User: The target is a carboxymuconolactone decarboxylase family protein from Alphaproteobacteria.

Target sequence: MLVYKQVYTAFLHNEKQMALKSPRIAPLNLDDLTDEQITVLGDRNDPRCELNFFKVMIQHPDLLKNYTPFAMQLGRTPTLPFRDKEILILRTLTLCQEEYELAHHHLIARQAAGLTDDEFEAARSGKGLDAADQVLARTAEELVGNQCISDETWAALAERYSQGQLIELVFMVANYTLLSMVNNSLGIQPEHNVEETWKPTDK

Starting binder: MERLLNALYKAISAYKDTGSPEAAERVKRYAREAADEIAAKVEDPEERKRLGSRLVILVYRLAMHAPDPGSVIDLVREAEKEL

The predicted pose of the binder on its target:
């Protein structure tokens, strides 16, 4: 999808930035990977060999190798509830005007978290959420905008989450902000063989 | 396909419980195998490759993110039924 229609909504002060439409660092063809690069990805049949993020990041194999355990920890349950993670992720990616992970998380949110199109749009936009989910969207907004959660938002989060979960939710927003900087700056494009199924609800 | 789906279910469960690298490798292997078995039903080579790549991406991303292996198994069964 060339342009996500909701990019220009409520994030006006930082919405001058447009997602790149071509890579600055091109994903490598699998035939061009060295044996050492393939080993970092596992083997040629590893699913990550299909993902443009990995085809770009394997060009710095030590960084990818060291980042991967951190990212896998944040993706593994049962720390934060999965639906809560997806709300945080969707709001964060939208605030950062990131399109690569957003396309993949659209599919994940619908297939695994059971979000309807309206719920997906509410999570992404931060509008139309119930009170409990609104706190999560606000958390992402404050972290992305101010690099700190306000006392009021923190108090609401602390009623729901353990100390370990509070640490994780901060790191979740931070990780997807990191990915947004990387993916946006390097121009990482969604894979041609993965259909972008994001269907905004009248936005 | 059922033995493969049982193996995938167990691999995802083990990965979620332990974080072990060995379980993660089994998840990746079985995700590829499940996707390839479904794609093999498509006669046209270009469409087979496109479908296999799409399926392995979906299965893998769901396996790494979803809390319950059941949603991943359901995806594979729905894809198989469509063919």
């Amino acid at each position: 999808m060339l342009v996500y229609k909701q990019v220009y909504t409520a994030f006006l002060h930082n919405e001058k930035q447009m997602a790149l439409k071509s890579p600055r660092i091109a994903p490598l063809n699998l035939d061009d990977l060295t044996d050492e690069q393939i080993t970092v990805l596992g083997d040629r049949n590893d699913p990550r060999c299909e993902l443009n993020f990995f085809k770009v990041m394997i060009q710095h194999p030590d960084l990818l190798k060291n980042y991967t355990p951190f990212a896998m920890q944040l993706g593994r349950t049962p720390t934060l509830p999965f639906r809560d993670k997806e709300i945080l992720i969707l709001r964060t990616l939208t605030l950062c005007q990131e399109e690569y992970e957003l396309a993949h998380h659209h599919l994940i949110a619908r297939q695994a978290a059971g979000l309807t199109d309206d719920e997906f749009e509410a999570a992404r936009s931060g509008k139309g959420l119930d009170a409990a989910d609104q706190v999560l969207a606000r958390t992402a907004e404050e972290l992305v905008g101010n690099q700190c959660i306000s006392d009021e938002t923190w108090a609401a989060l602390a009623e729901r989450y353990s100390q370990g979960q509070l640490i994780e939710l901060v790191f979740m927003v931070a990780n997807y902000t990191l990915l947004s900087m990387v993916n946006n700056s390097l121009g990482i494009q969604p894979e041609h063989n993965v259909e972008e199924t994001w269907k905004p609800t009248d936005k | 396909m059922e033995r493969l789906l049982n193996a995938l279910y167990k691999a995802i469960s083990a990965y979620k419980d332990t974080g072990s690298p060995e379980a993660a490798e089994r998840v990746k292997r079985y995700a590829r195998e499940a996707a390839d078995e479904i794609a093999a039903k498509v006669e046209d080579p270009e469409e087979r490759k496109r479908l296999g790549s799409r399926l392995v991406i979906l299965v893998y991303r769901l396996a790494m993110h979803a809390p319950d292996p059941g949603s991943v198994i359901d995806l594979v069964r729905e894809a198989e039924k469509e063919l």

Expert: All structures and outcomes here are computer predictions, unconfirmed by experiment.

User: What happens with leucine in place of both Arg32 and Arg50 in the binder?

Expert: The variant is predicted to bind worse than the starting design. Arg32, on helix 2, forms a salt bridge with the target's Glu50 and a hydrogen bond to its Asn45 backbone. Leucine can make neither and only rests against Asn45. That loss probably outweighs the closer contact of Leu50, on helix 3, with the target's Asn193.

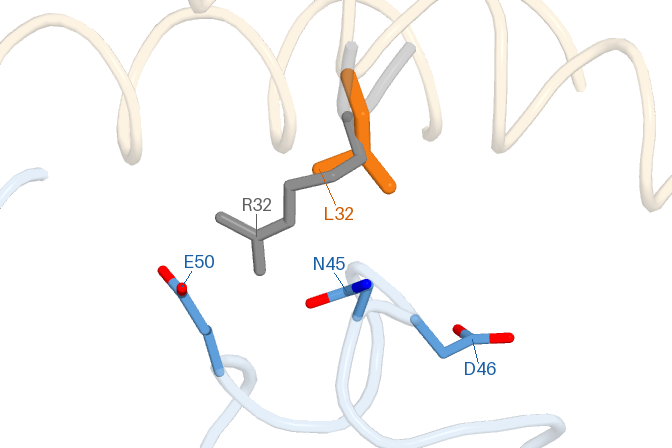
Leucine in place of Arg32 near the target's Asn45 and Glu50, with the old side chain gray, the new one orange and target residues blue. Here and below, any dashes link polar atoms that lie close in one sampled model; only those that persist from model to model count as bonds in the text.

User: And aspartate in place of Lys16, with leucine in place of Ala66?

Expert: Predicted affinity decreases sharply, and no reliable pose emerges. Lys16, on helix 1, has a backbone hydrogen bond with the target's Arg76, while Ala66, in a loop, grazes the target's Phe82 and Ala112. Charge reversal or crowding could be responsible, but the new contacts are unknown.

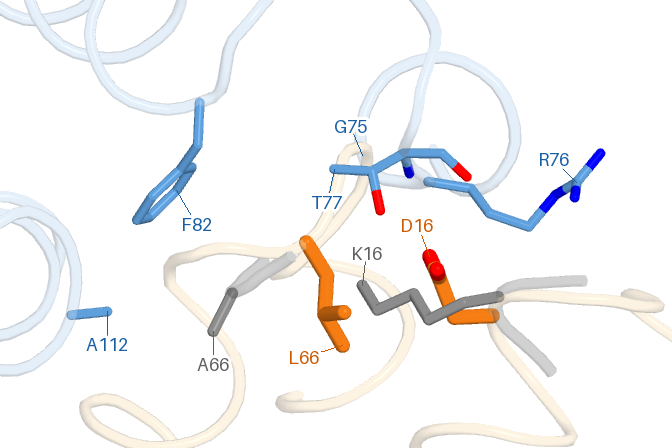
Aspartate in place of Lys16 and leucine in place of Ala66, overlaid on the earlier pose near the target's Arg76, Phe82 and Ala112.

User: What about lysine in place of Arg54 and glutamate in place of His65?

Expert: This pair is predicted to strengthen binding and becomes the running best. Both lie on helix 3. Lys54 keeps arginine's contact with the target's Asn193. Glu65 gives up histidine's packing against the target's Phe82, His105 and Ile108 and sits near the like-charged Glu86, so these contacts don't explain the gain.

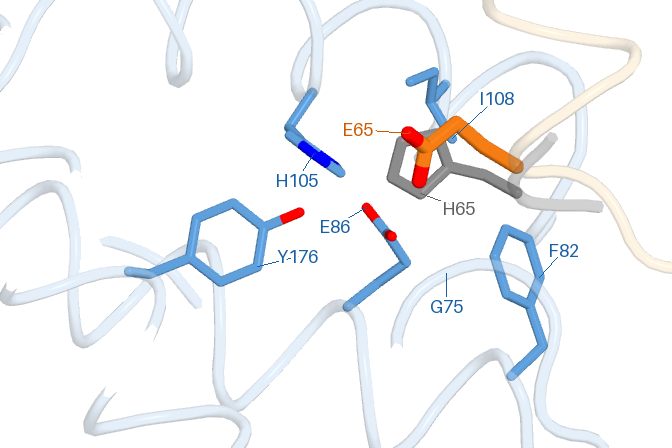
Glutamate in place of His65, among the target's Phe82, Glu86, His105 and Ile108.

User: Suppose we put glutamate in place of Tyr15, valine in place of Leu58 and lysine in place of Leu62?

Expert: Predicted affinity is much lower than for the running best. Glu15 forms a salt bridge with the target's Arg76 but loses tyrosine's packing against Met72. Val58 still reaches the target's Leu107, though no longer Trp198. Lys62 leaves the target's Ile108 and Gln111 for Ala112. Thinner nonpolar packing at all three sites is a plausible cause.

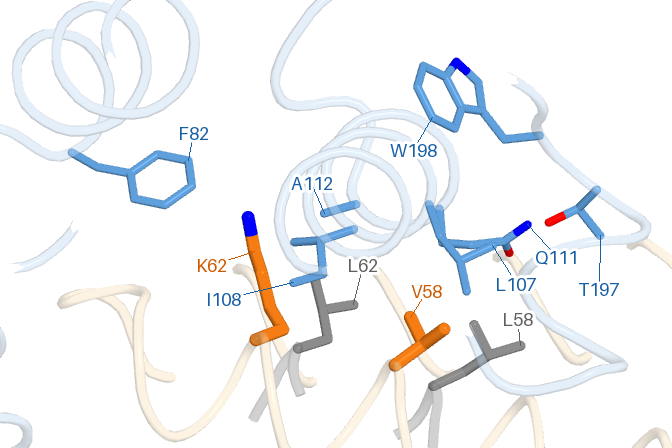
Lysine in place of Leu62 and valine in place of Leu58, near the target's Leu107, Ile108, Gln111 and Trp198.

User: How about glutamate in place of Ala24, tyrosine in place of Lys54 and glutamine in place of Tyr60?

Expert: The variant is predicted to bind far worse, and its placement is uncertain. In the running best, Ala24 brushes the target's Met72, Lys54 meets its Asn193, and Tyr60 covers its Pro47, Arg48 and Leu51. Removing that broad aromatic surface may be costly, though any of the three mutations could contribute.

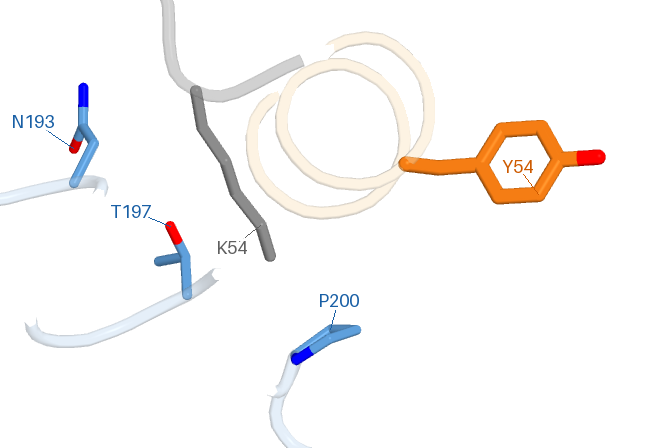
Tyrosine in place of Lys54, overlaid on the earlier pose near the target's Asn193.

User: What does leucine in place of Arg32 do alongside asparagine in place of Leu75?

Expert: Together they are computed to be strongly unfavorable. Leu32 touches the target's Asn45 and Pro47, but arginine's salt bridge and hydrogen bond are gone again. On helix 4, Asn75 turns a faint contact with the target's Gln111 into packing and a hydrogen bond to its backbone. Two setbacks with Leu32 suggest that the arginine matters.

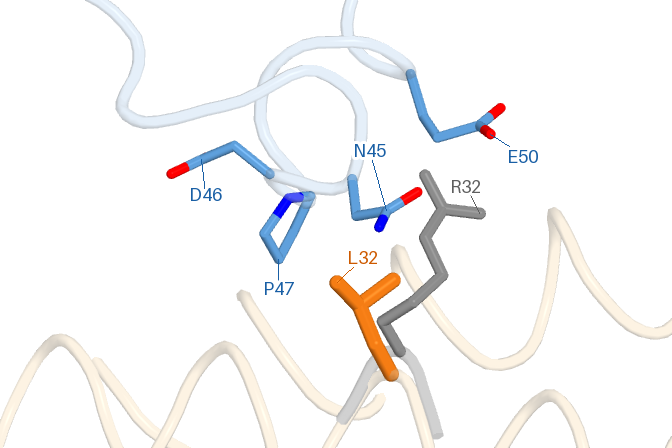
Leucine in place of Arg32, beside the target's Asn45, Pro47 and Glu50.

User: And proline in place of Thr18, with glutamate in place of Arg50?

Expert: Predicted affinity falls steeply. In the running best, the binder's Arg50 pairs with the target's Glu196. Glutamate cannot form that salt bridge and makes a backbone hydrogen bond with the target's Asn193 instead. Pro18 loses threonine's light touch on the target's Arg76 and may distort helix 1, where Tyr15 also parts from the target's Met72.

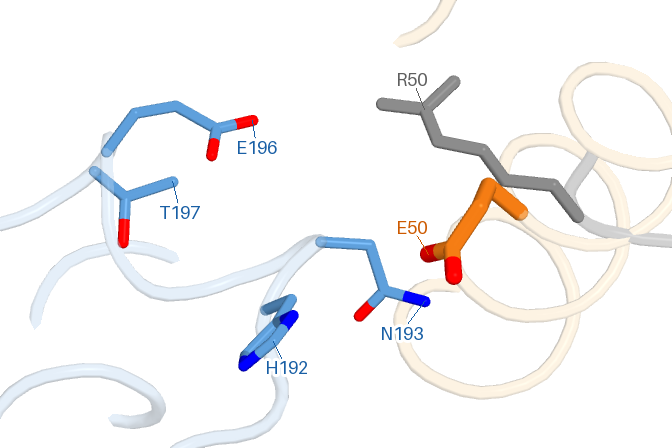
Glutamate in place of Arg50, near the target's Asn193 and Glu196.

User: What about phenylalanine in place of Val56 and lysine in place of Arg61?

Expert: These helix 3 mutations are predicted to weaken binding greatly. Val56 fits against the target's Pro47 and Glu50, whereas the bulkier ring meets only Pro47. Lys61 still lies against the target's His104 and Ile108, but lacks arginine's salt bridge to Glu101 and hydrogen bond to His104. Either change could be at fault.

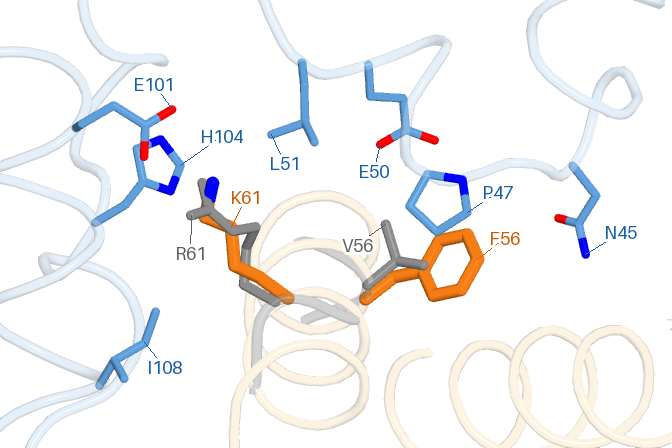
Lysine in place of Arg61 and phenylalanine in place of Val56, near the target's Pro47, Glu50, Glu101 and His104.

User: And phenylalanine in place of Arg50, with valine in place of Arg61?

Expert: Predicted affinity is far lower, with no trustworthy pose. The arginines form salt bridges with the target's Glu196 and Glu101, respectively. Neither nonpolar replacement can do that, which probably costs the binder two anchors.

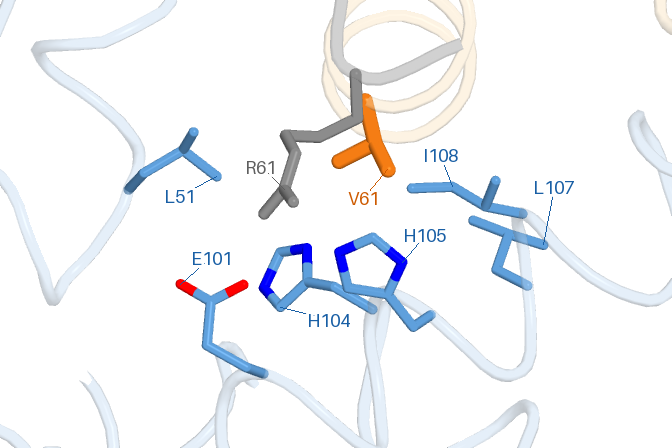
Valine in place of Arg61, near the target's Glu101, His104 and Ile108.

User: How does arginine in place of Lys28 fare with asparagine in place of Val56?

Expert: Predicted affinity is essentially unchanged, so the running best stays. On helix 2, Arg28 preserves the salt bridge with the target's Asp46 and the contact with Pro47, and adds packing against Arg48. Asn56 stays on the target's Pro47 and hydrogen-bonds to its Glu50. Similar charge at one site and similar size at the other seem to be tolerated.

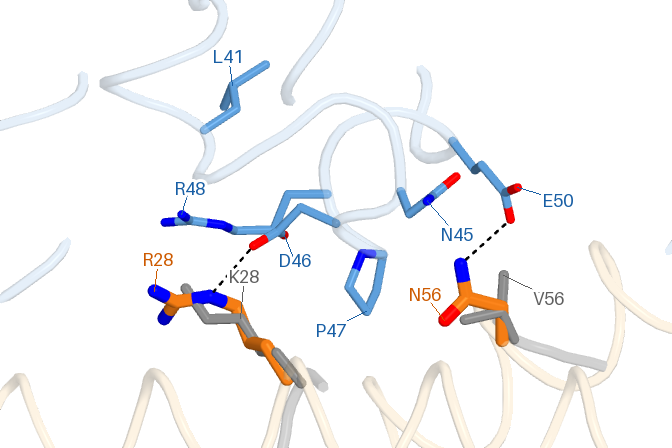
Arginine in place of Lys28 and asparagine in place of Val56, near the target's Asp46, Pro47, Arg48 and Glu50.

User: What about asparagine in place of Lys16 and glycine in place of Leu62?

Expert: This variant is predicted to bind worse. Asn16 retains the backbone hydrogen bond with the target's Arg76. Glycine, however, has no side chain to replace leucine's packing against the target's Ile108 and Gln111, and it can destabilize a helix, making it the likelier cause.

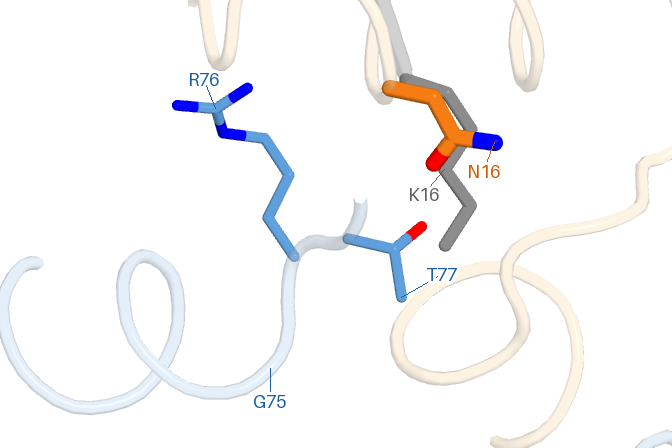
Asparagine in place of Lys16, beside the target's Arg76.

User: Suppose we put lysine in place of Arg61, lysine in place of Gly70 and tyrosine in place of Leu75?

Expert: Predicted affinity increases, and all three mutations enter the running best. This time Lys61 keeps the salt bridge with the target's Glu101 and lies against Leu51 and His104, so lysine itself can be accommodated. Position 70 makes no lasting contact before or after. Tyr75 packs against the target's Leu107 and Gln111, where leucine only skimmed Gln111, and the binder's Ser71 gains a backbone hydrogen bond with that glutamine. Closer engagement of helix 4 may explain the gain.

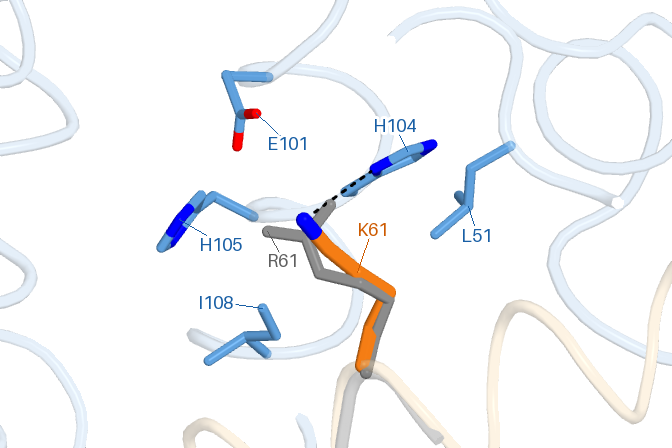
Lysine in place of Arg61, near the target's Leu51, Glu101 and His104.

User: And tyrosine in place of Lys28, with tryptophan in place of Pro67?

Expert: The pair is computed to be highly unfavorable. Tyr28 lies along the target's Asp46, Pro47 and Arg48 but cannot keep the salt bridge to Asp46. In the loop, Trp67 meets the target's Arg76, whereas proline sat on Phe82, and the binder's Ser71 loses its hydrogen bond. Both the missing charge and a disturbed loop could matter.

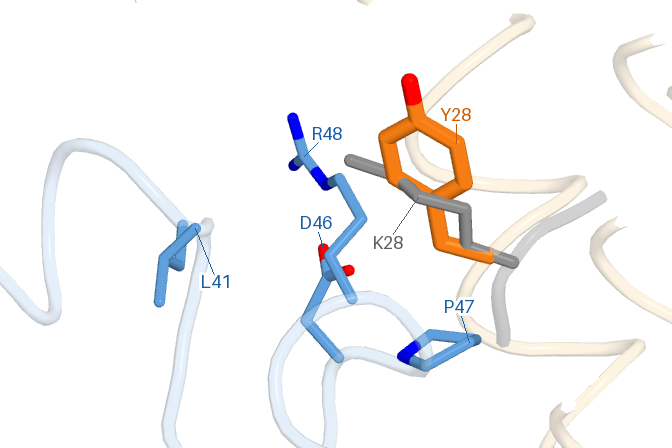
Tyrosine in place of Lys28, beside the target's Asp46, Pro47 and Arg48.

User: What about aspartate in place of Leu58 and glutamine in place of Glu78?

Expert: The variant is predicted to bind better and becomes the running best. Asp58 keeps leucine's contact with the target's Leu107 but loses Val194. Gln78 just reaches the target's Thr201, where glutamate had no stable partner. Neither obviously explains the gain, though the binder's Ser53 and Lys54 now hydrogen-bond with the target's His192, which may help.

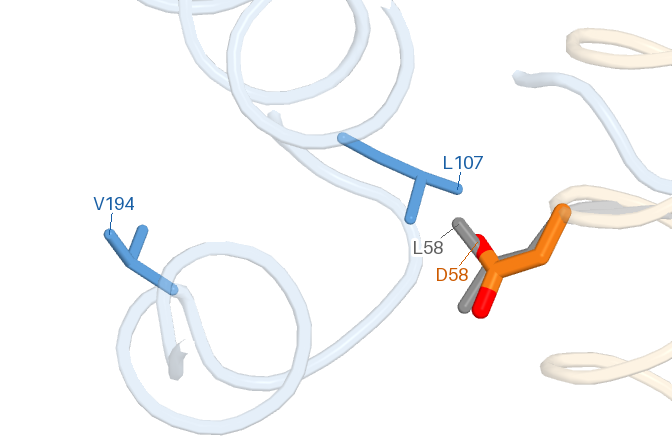
Aspartate in place of Leu58, near the target's Leu107 and Val194.

User: And glutamine in place of Glu65, with phenylalanine in place of Ser71?

Expert: Predicted affinity stays about level, and neither mutation is kept. In the running best, Glu65 pairs with the target's Lys85 while sitting near its Glu86. Glutamine removes both attraction and repulsion, which may cancel, and still contacts the target's Ile108. Phe71 retains the backbone hydrogen bond with the target's Gln111 and adds contact with Ala112.

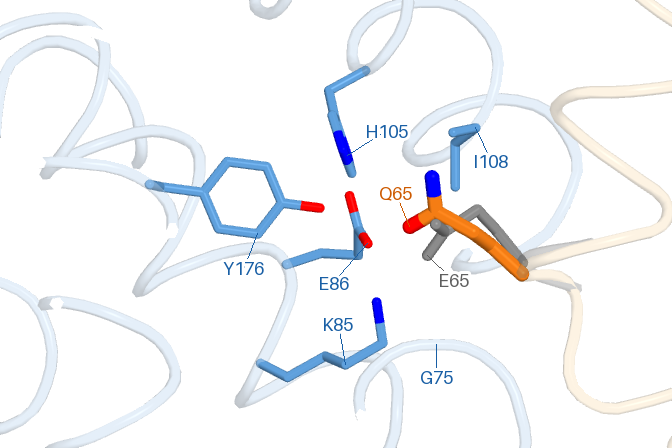
Glutamine in place of Glu65, near the target's Lys85, Glu86 and Ile108.

User: How about alanine in place of Leu62 and asparagine in place of Gln78?

Expert: Predicted affinity decreases greatly. Leu62 nestles against the target's Leu107, Ile108 and Gln111, which alanine is too short to reach. Asn78 loses only the marginal contact with the target's Thr201. The binder's Glu65 salt bridge and Ser71 hydrogen bond also disappear. Every variant replacing Leu62 fares worse, suggesting that it matters, although it never changes alone.

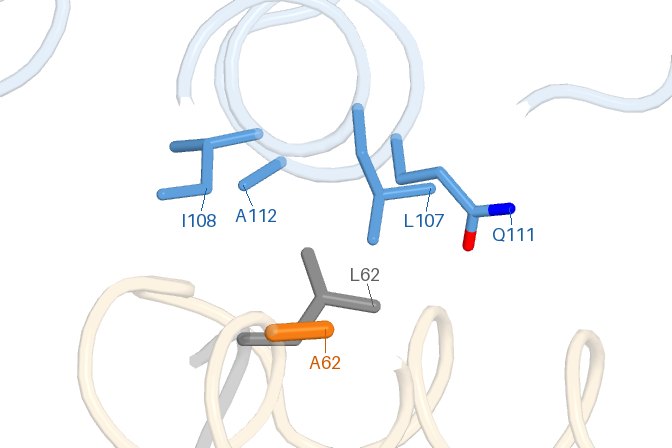
Alanine in place of Leu62, near the target's Leu107, Ile108 and Gln111.

User: Which design comes out best overall?

Expert: It is the one carrying Lys54, Asp58, Lys61, Glu65, Lys70, Tyr75 and Gln78. It is predicted to bind far better than the starting design, with a confidently modelled interface.

Final binder: MERLLNALYKAISAYKDTGSPEAAERVKRYAREAADEIAAKVEDPEERKRLGSKLVIDVYKLAMEAPDPKSVIDYVRQAEKEL

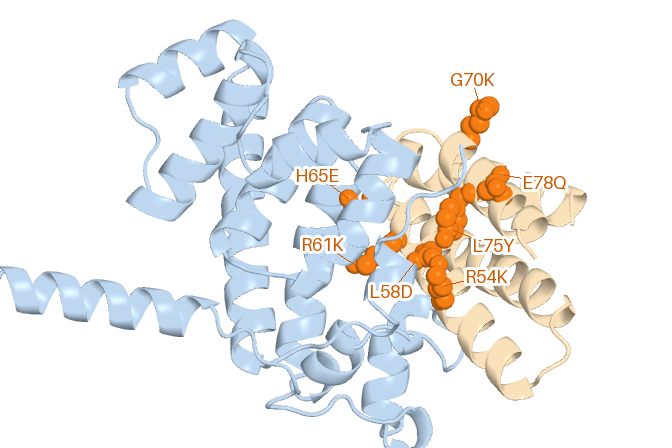
The whole final complex, with the target pale blue, the binder pale orange and side chains that differ from the start as orange spheres.

User: What does this target want from a binder?

Expert: Because the mutations come in groups, the role of each position is an inference. The predictions favor positive charges at binder positions 28, 32, 50 and 61, facing the target's Asp46, Glu50, Glu196 and Glu101, respectively. Either lysine or arginine can serve at 28 and 61.

They also favor large packing side chains: Leu62 and Tyr75 against the target's helix around Leu107 and Gln111, Tyr60 over its Pro47, Arg48 and Leu51, and Tyr15 against its Met72 and Arg76. A compact residue appears to suit binder position 56, while 58 accepts aspartate and 65 accepts glutamate or glutamine.

The changes to avoid, on these predictions, are removing or reversing those positive charges, shrinking or charging Leu62, replacing Tyr15 or Tyr60 with smaller polar residues, and adding bulk at position 56 or in the loop at 66 and 67.